Interface mutations in a nanobody designed against Culex migration and invasion enhancer 1

Target, migration and invasion enhancer 1 from Culex: MEESAASSTQSHPVRVDIEYCTVCNSKPQCVELSRLIEERVPGAQVTCKTGRRGTFEVQINETLVHSKLGSMAFPDYEAVVENVQAAAAGKPVNKVKEQPITDCVIQ

Starting nanobody (VHH): EVQLVESGGGLVQPGRSLTLSCAASGFSIEDFIMGWYRQAPGKQRELVAAILDERTYLADSVKGRFTISRDNAKNSIYLQMNSLRPEDTALYYCAALDDISNSLYWGQGTQVTVSS

Here is the predicted structure of the unmutated complex.
Amino acid sequence: MEESAASSTQSHPVRVDIEYCTVCNSKPQCVELSRLIEERVPGAQVTCKTGRRGTFEVQINETLVHSKLGSMAFPDYEAVVENVQAAAAGKPVNKVKEQPITDCVIQ
Amino acid sequence: EVQLVESGGGLVQPGRSLTLSCAASGFSIEDFIMGWYRQAPGKQRELVAAILDERTYLADSVKGRFTISRDNAKNSIYLQMNSLRPEDTALYYCAALDDISNSLYWGQGTQVTVSS
């Protein structure tokens, strides 16, 4: 009797690279997003590294899905997770939506 | 106090150019991520361009037609808008993001209308 297990949803390698601004105290956002990704997508490799001022740049398998310069905002964490899940399933990744603007001062 | 004052809007024909200016006071623009948003009637405000140091962003809908620049000596940013189209019609806002506090400041806006 030969036993085989069919794995249905694996399991493309996923590398997530997050560049963040040290001076802007953005490391907590990187750490929080990393923990969420690793919890939801076991086997995804997430790297937080310091970068230039004003950055919070998220790449999934070398595809840029979020830029703080390009949105003037942090990314929606669930949207990032959904893209990491898509990459793990061999599906394309897309630009993520931003978190809502929380400080809106009109002069 | 932080102030952003836009100017340069107006009514122009399709295919023409405009330059928008935003003069900032109460802070140094080189310390902020500066940008231009626009809001057309019935639509959500969208980011058009942003600049920090030597890095720039342009929305896909305006790449090749718009350019953002800054002049630190005048504490001002500019949006050069070429090859204007009717769909560029909107109220254009200057915006400043203090990326340490994550506070976003807005100007009052300047109207750009592109029509025959």

The site consisted mostly of target loops. Target Met72 lay against binder Ile33, Tyr37, Leu47, Ala50 and Leu97. Target Arg52 and Arg53 formed a basic patch facing CDR1 and CDR2, while CDR3 reached target Cys24, Phe74, Ile101 and Val105. Residues are numbered sequentially along each chain, without an antibody numbering scheme.

Every structure and binding outcome described here was computed, and none was measured. Each candidate was made from, and compared with, the best design so far, called the parent.

The first candidate combined A96M and Y105I in CDR3. Ala96 had grazed target Met72, and Tyr105 had rested against target Val105. Predicted binding was essentially unchanged, and the parent was kept. Met96 still only grazed Met72, and Ile105 had no stable contact, suggesting that the Tyr105 packing was dispensable or offset by small gains elsewhere.

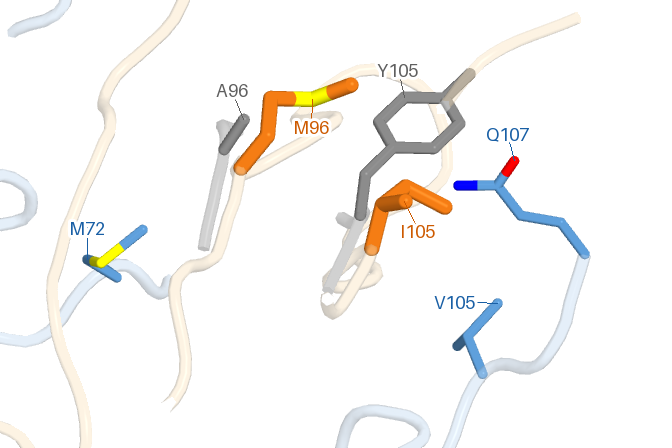
A96M and Y105I near target Met72 and Val105, with old side chains gray, new ones orange and target residues blue. Each close-up shows one of several predicted models, with close polar atoms joined by dashes; the text counts only contacts that most of the models share.

L52Y and E54R altered CDR2, where Leu52 had lain against target Arg53 and Gly54, and Glu54 had formed a salt bridge with target Arg52. The calculation disfavored the pair. Tyr52 kept the packing, but Arg54 found no partner, and binder Glu30 and Asp53 lost their bonds to Arg53. Either the larger ring or the positive charge near the basic patch could have been responsible.

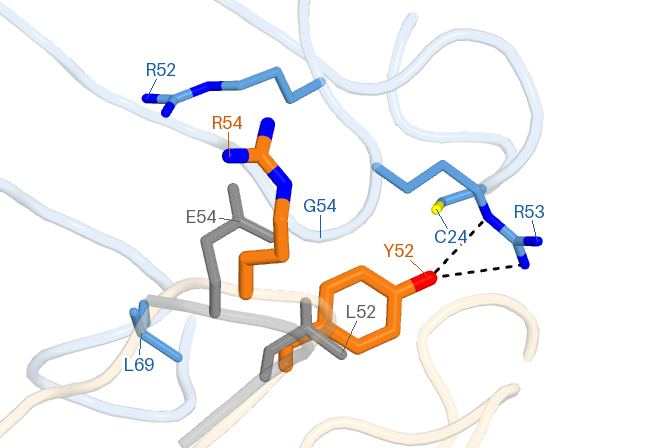
L52Y and E54R beside target Arg52, Arg53 and Gly54.

R55Y replaced a CDR2 arginine that lay against target Arg52, despite their like charges, and hydrogen-bonded to the backbone of target Arg53. Predicted affinity fell. Tyr55 contacted target Leu69 instead, so the arginine's contacts were probably worth more than any relief from repulsion.

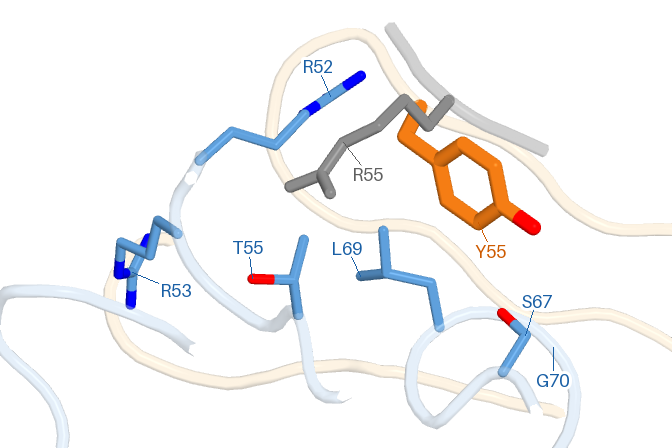
R55Y with target Arg52, Arg53 and Leu69.

L52E put a carboxylate in place of the leucine touching target Arg53 and Gly54. Predicted binding was far weaker. No reliable arrangement of the complex emerged, so contacts could not explain the result. One possibility is that stripping water from a charge at this packed position cost more than the nearby arginine could repay.

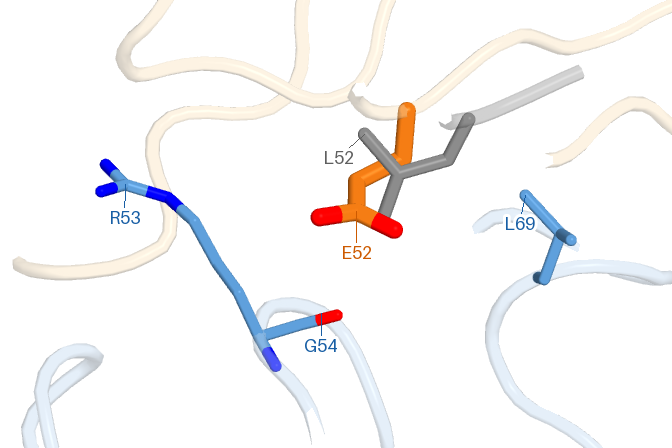
L52E with target Arg53, Gly54 and Leu69.

D53Y in CDR2 was paired with S101L in CDR3. Asp53 had formed a salt bridge with target Arg53, whereas Ser101 had no regular partner. The combination was expected to hurt binding. Tyr53 lay against Arg53, but binder Glu30 and Leu52 lost contact with that arginine. Loss of the charge pair was a plausible cause, although neither mutation was tested alone.

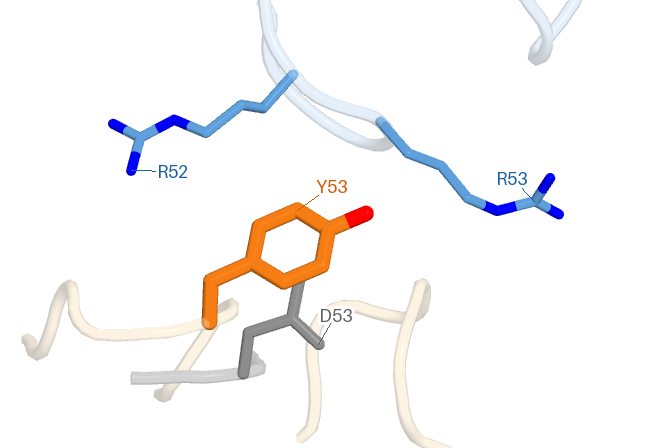
D53Y beside target Arg52 and Arg53.

G35Y added a large ring at a CDR1 glycine lying just within reach of target Met72. Predicted binding was reduced. Tyr35 hydrogen-bonded to the Met72 backbone, but the nanobody shifted, and its framework residues Tyr37 and Leu47 came away from the methionine. The glycine probably left room that this packing required.

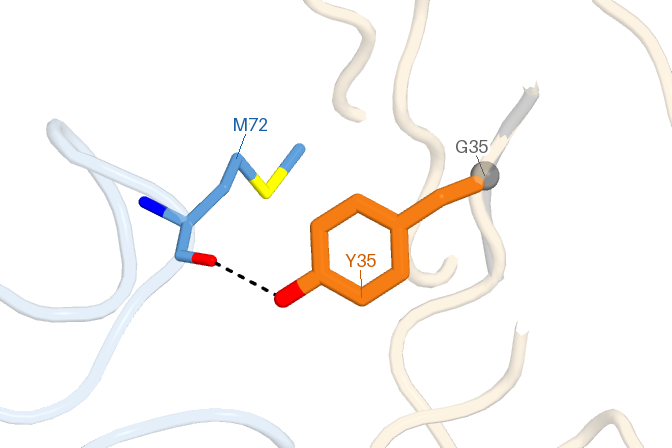
G35Y near target Met72, with the old binder superimposed on the new pose.

L104I changed the branching of a CDR3 side chain that touched target Ile101. Predicted affinity stayed about level, and the leucine was retained. Ile104 made the same contact, as might be expected of a similarly sized hydrophobic residue.

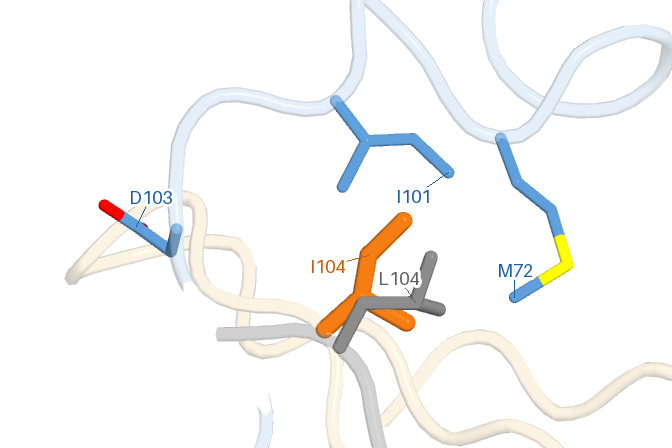
L104I with target Met72, Ile101 and Asp103.

S101N exchanged the CDR3 serine, which lacked a stable target contact, for a larger polar residue. The calculation showed no real preference, and the mutation was not carried forward. Asn101 was equally unengaged, and contacts elsewhere changed only modestly.

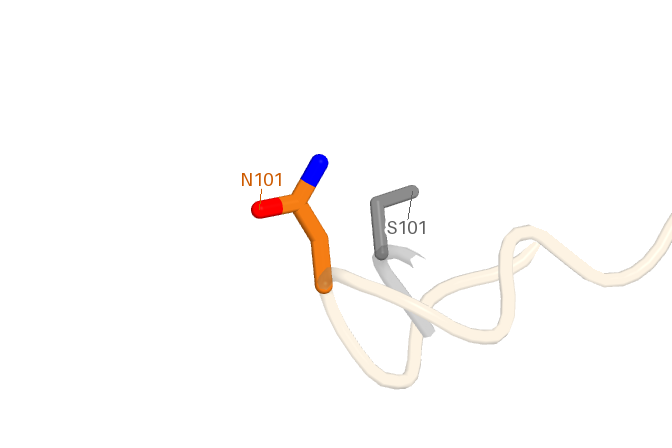
S101N, with the old binder superimposed on the new pose and no target residue near enough to draw.

D99G and Y105R replaced CDR3 side chains that had met target Cys24 and Val105, respectively. This candidate had weaker predicted binding. Gly99 scarcely reached Cys24, and Arg105 made no lasting contact. Both contacts had also been lost without penalty in the first candidate, so added loop flexibility or a more positive charge may have mattered more.

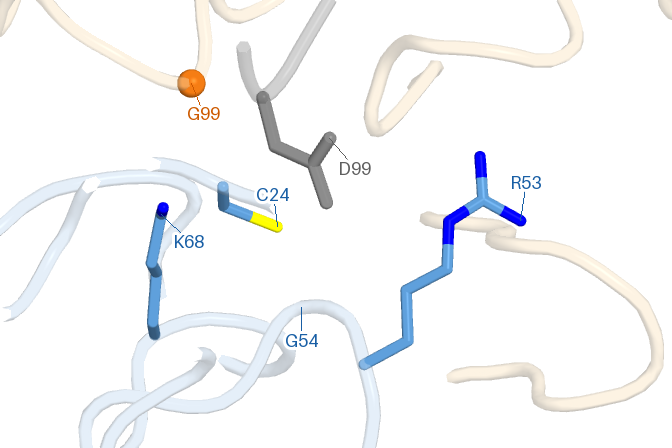
D99G with target Cys24, Arg53, Gly54 and Lys68.

L52Y was next combined with S101N, changing the leucine against target Arg53 and Gly54 along with the unengaged serine. Predicted affinity fell. Tyr52 kept the packing and hydrogen-bonded to the Arg53 backbone, but binder Glu30 and Asp53 again lost their bonds to that residue. Because S101N alone had been neutral, the tyrosine was the likely cause, perhaps through its bulk.

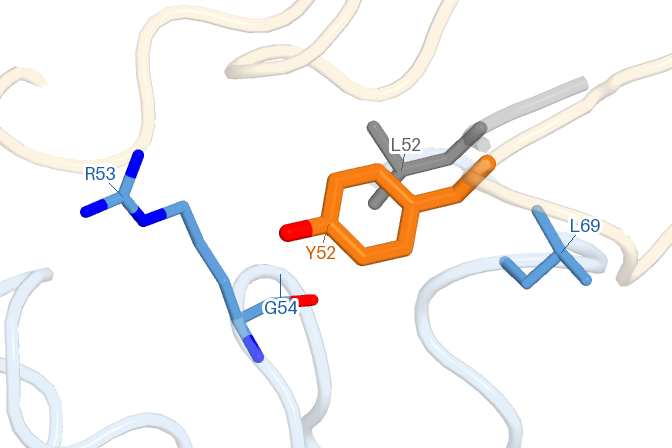
L52Y with target Arg53, Gly54 and Leu69.

L52V and E54D shortened both the leucine beside target Arg53 and Gly54 and the glutamate paired with target Arg52. Predicted binding was about the same, and the parent stayed. Val52 contacted target Arg53 and Leu69, while Asp54 had no stable partner. Binder Glu30 and Asp53 lost their bonds here too, so that loss alone did not explain the tyrosine results. A compact aliphatic residue appeared to suit position 52.

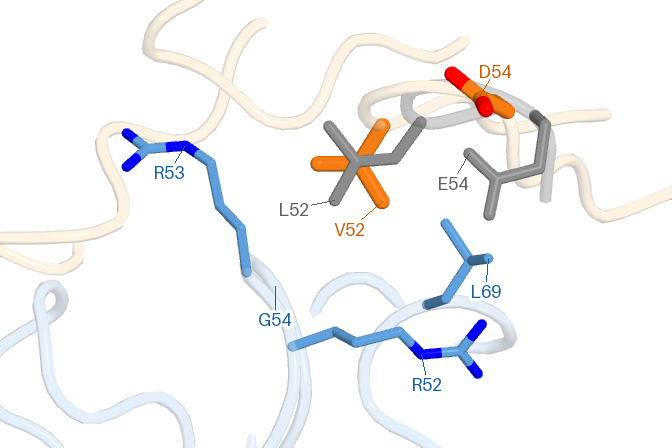
L52V and E54D near target Arg52, Arg53 and Leu69.

N102H and L104Y introduced rings into CDR3, where Asn102 had touched target Phe74 and Leu104 had touched target Ile101. The calculation favored this candidate, and it became the parent. Both contacts survived, and His102 added a hydrogen bond to the backbone of target Cys24. Tyr104 lay against target Met72 and hydrogen-bonded to its backbone. Rings bearing polar groups probably helped by combining packing with hydrogen bonding, though the two mutations were not separated.

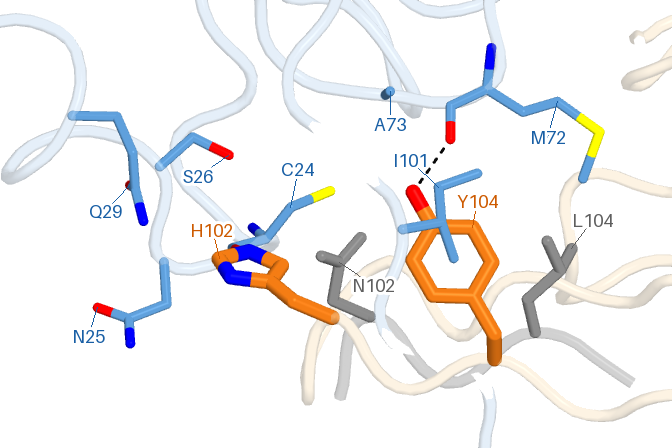
N102H and L104Y with target Cys24, Met72 and Ile101.

D99Y replaced an aspartate that, in this parent, touched target Cys24, hydrogen-bonded to the backbone of target Gly54 and formed a salt bridge with target Lys68. Predicted affinity rose, and the mutation was carried forward. Tyr99 spread across target Cys21, Cys24, Arg53 and Gly54 and hydrogen-bonded to Arg53. Broad packing of the ring over the cysteines and the adjacent loop apparently outweighed the lost charge pair.

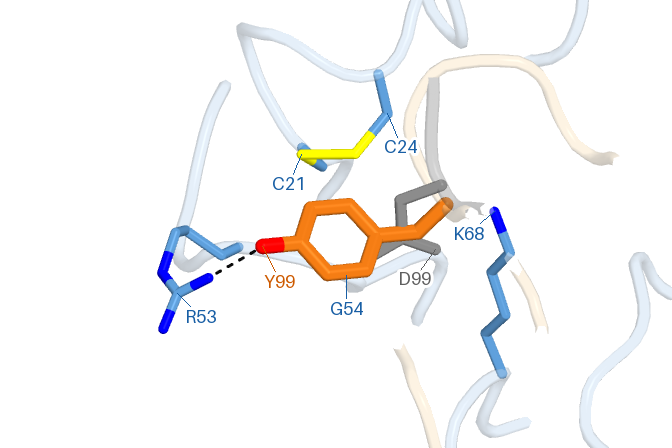
D99Y among target Cys21, Cys24, Arg53, Gly54 and Lys68.

A96N placed an amide at the base of CDR3, where alanine made marginal contact with target Met72. Predicted binding was greatly reduced. The complex could not be modelled with confidence, leaving no contacts to interpret. Since methionine had been tolerated here alongside Y105I, polarity seemed a likelier problem than size.

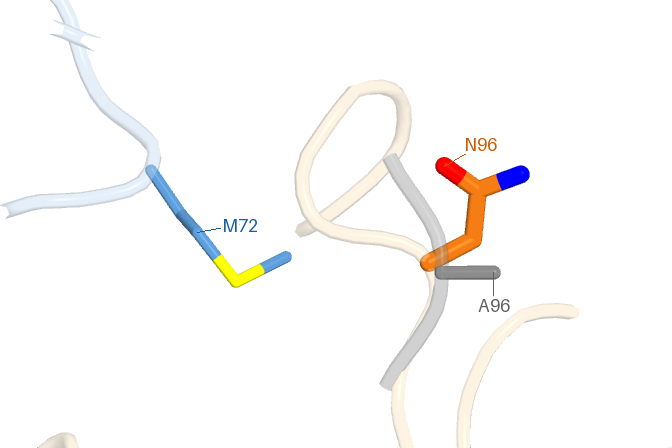
A96N near target Met72, with the variant superimposed on the earlier design's pose.

L97Y enlarged a CDR3 leucine that lay against target Met72. Predicted binding was little changed, and the parent was retained. Tyr97 gave up the methionine to pack against and hydrogen-bond with target Lys68, while binder Ile33 and Leu47 gained contacts on the same loop. The gains and the loss may have roughly cancelled.

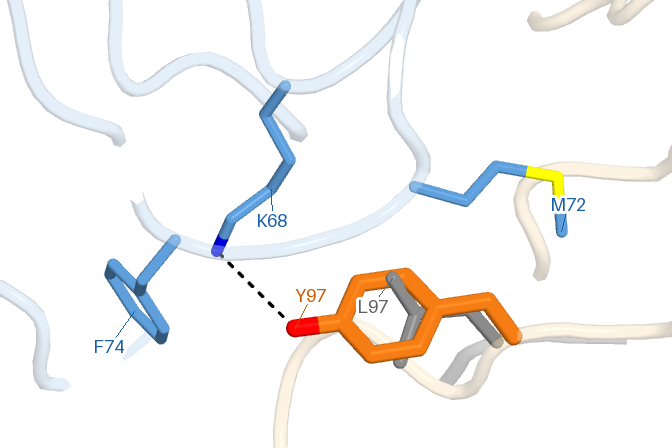
L97Y with target Lys68, Met72 and Phe74.

E54D in CDR2 was combined with H102E in CDR3. In this parent, Glu54 had no persistent contact, and His102 rested against target Phe74. Predicted binding was stronger, and both mutations were kept. Glu102 preserved the Phe74 contact and formed a salt bridge with target Lys68, the former partner of binder Asp99. Asp54 remained unengaged, while binder Asp31 gained a salt bridge with target Arg53. Pairing the lysine was a plausible source of the gain, but H102E was not tested alone.

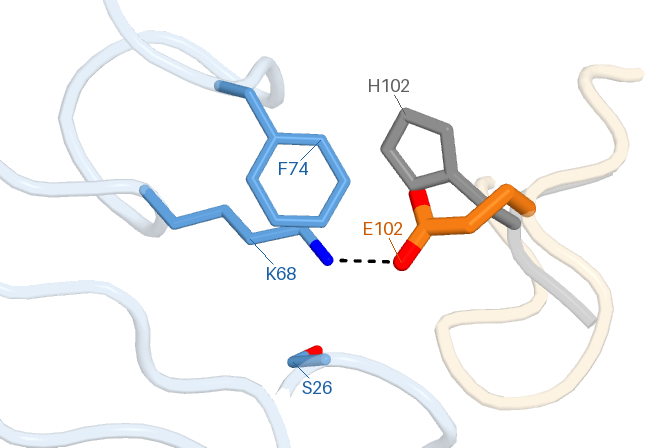
H102E with target Ser26, Lys68 and Phe74.

E30W and L52Q changed CDR1 and CDR2. Glu30 had made a backbone hydrogen bond to target Arg53, and Leu52 by now only brushed target Arg53, Gly54 and Leu69. Predicted affinity fell sharply. Trp30 hardly reached Arg53, and although Gln52 hydrogen-bonded to its backbone, framework contacts with target Gly70 and Asp103 were lost. A penalty for polarity at position 52 would agree with L52E, but the tryptophan may also have contributed.

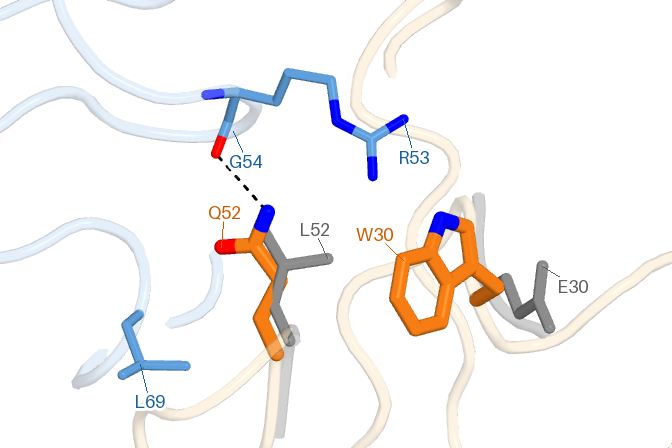
E30W and L52Q near target Arg53, Gly54 and Leu69.

I33E and Y99R put charges in place of the CDR1 isoleucine against target Met72 and the CDR3 tyrosine covering target Cys21, Cys24, Arg53 and Gly54. The pair was strongly disfavored by the calculation. No dependable binding geometry was obtained, so any explanation is tentative. Glu33 would bring a charge into the hydrophobic surroundings of Met72, and Arg99 could repel Arg53.

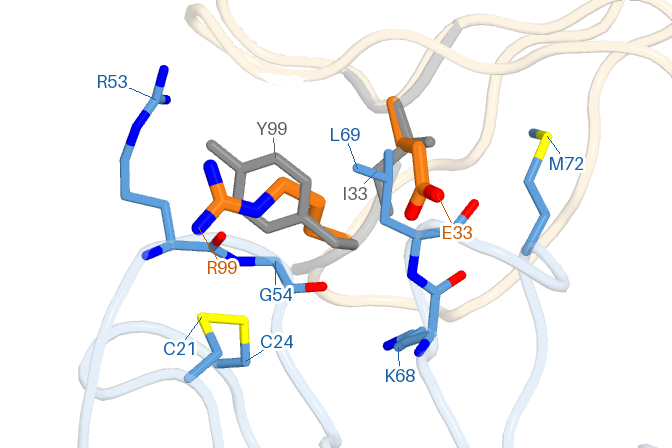
I33E and Y99R near target Cys24, Arg53 and Met72, with the variant superimposed on the earlier design's pose.

The best design overall carried E54D, D99Y, N102E and L104Y relative to the start, and its predicted binding was far stronger, with a confidently modelled interface.

Final nanobody: EVQLVESGGGLVQPGRSLTLSCAASGFSIEDFIMGWYRQAPGKQRELVAAILDDRTYLADSVKGRFTISRDNAKNSIYLQMNSLRPEDTALYYCAALDYISESYYWGQGTQVTVSS

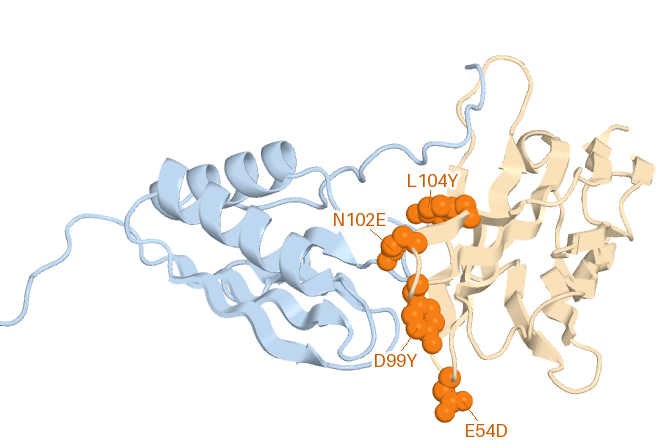
The whole final complex, with the target pale blue, the binder pale orange and the side chains that differ from the start as orange spheres.

Taken together, the predictions favored a binder that surrounded target Met72 with hydrophobic side chains at positions 33, 37, 47, 50 and 97, although tyrosine was tolerated at 97. In CDR3 they favored Tyr99 across target Cys21, Cys24, Arg53 and Gly54. They also favored Tyr104 against target Met72 and Ile101, and Glu102 beside target Lys68 and Phe74, each of which was tested only with another mutation. At the basic patch, the preferred binder offered Glu30, Asp31 and Asp53 to target Arg53, kept Arg55 for its packing and hydrogen bond, and had a compact aliphatic residue at 52. Binder positions 54, 101 and 105 accepted some substitutions and made no steady contact in the final interface.

The predictions argued against tyrosine at binder positions 35, 52 and 55, glutamate at 52 and asparagine at 96. With less certainty, because the mutations came in pairs, they also argued against glutamine at 52, bulky aromatics at 30 and 53, a charge at 33, and new arginines facing the basic patch. An added hydrogen bond was not sufficient in itself, and the favored candidates added contacts while preserving those around target Met72 and Arg53.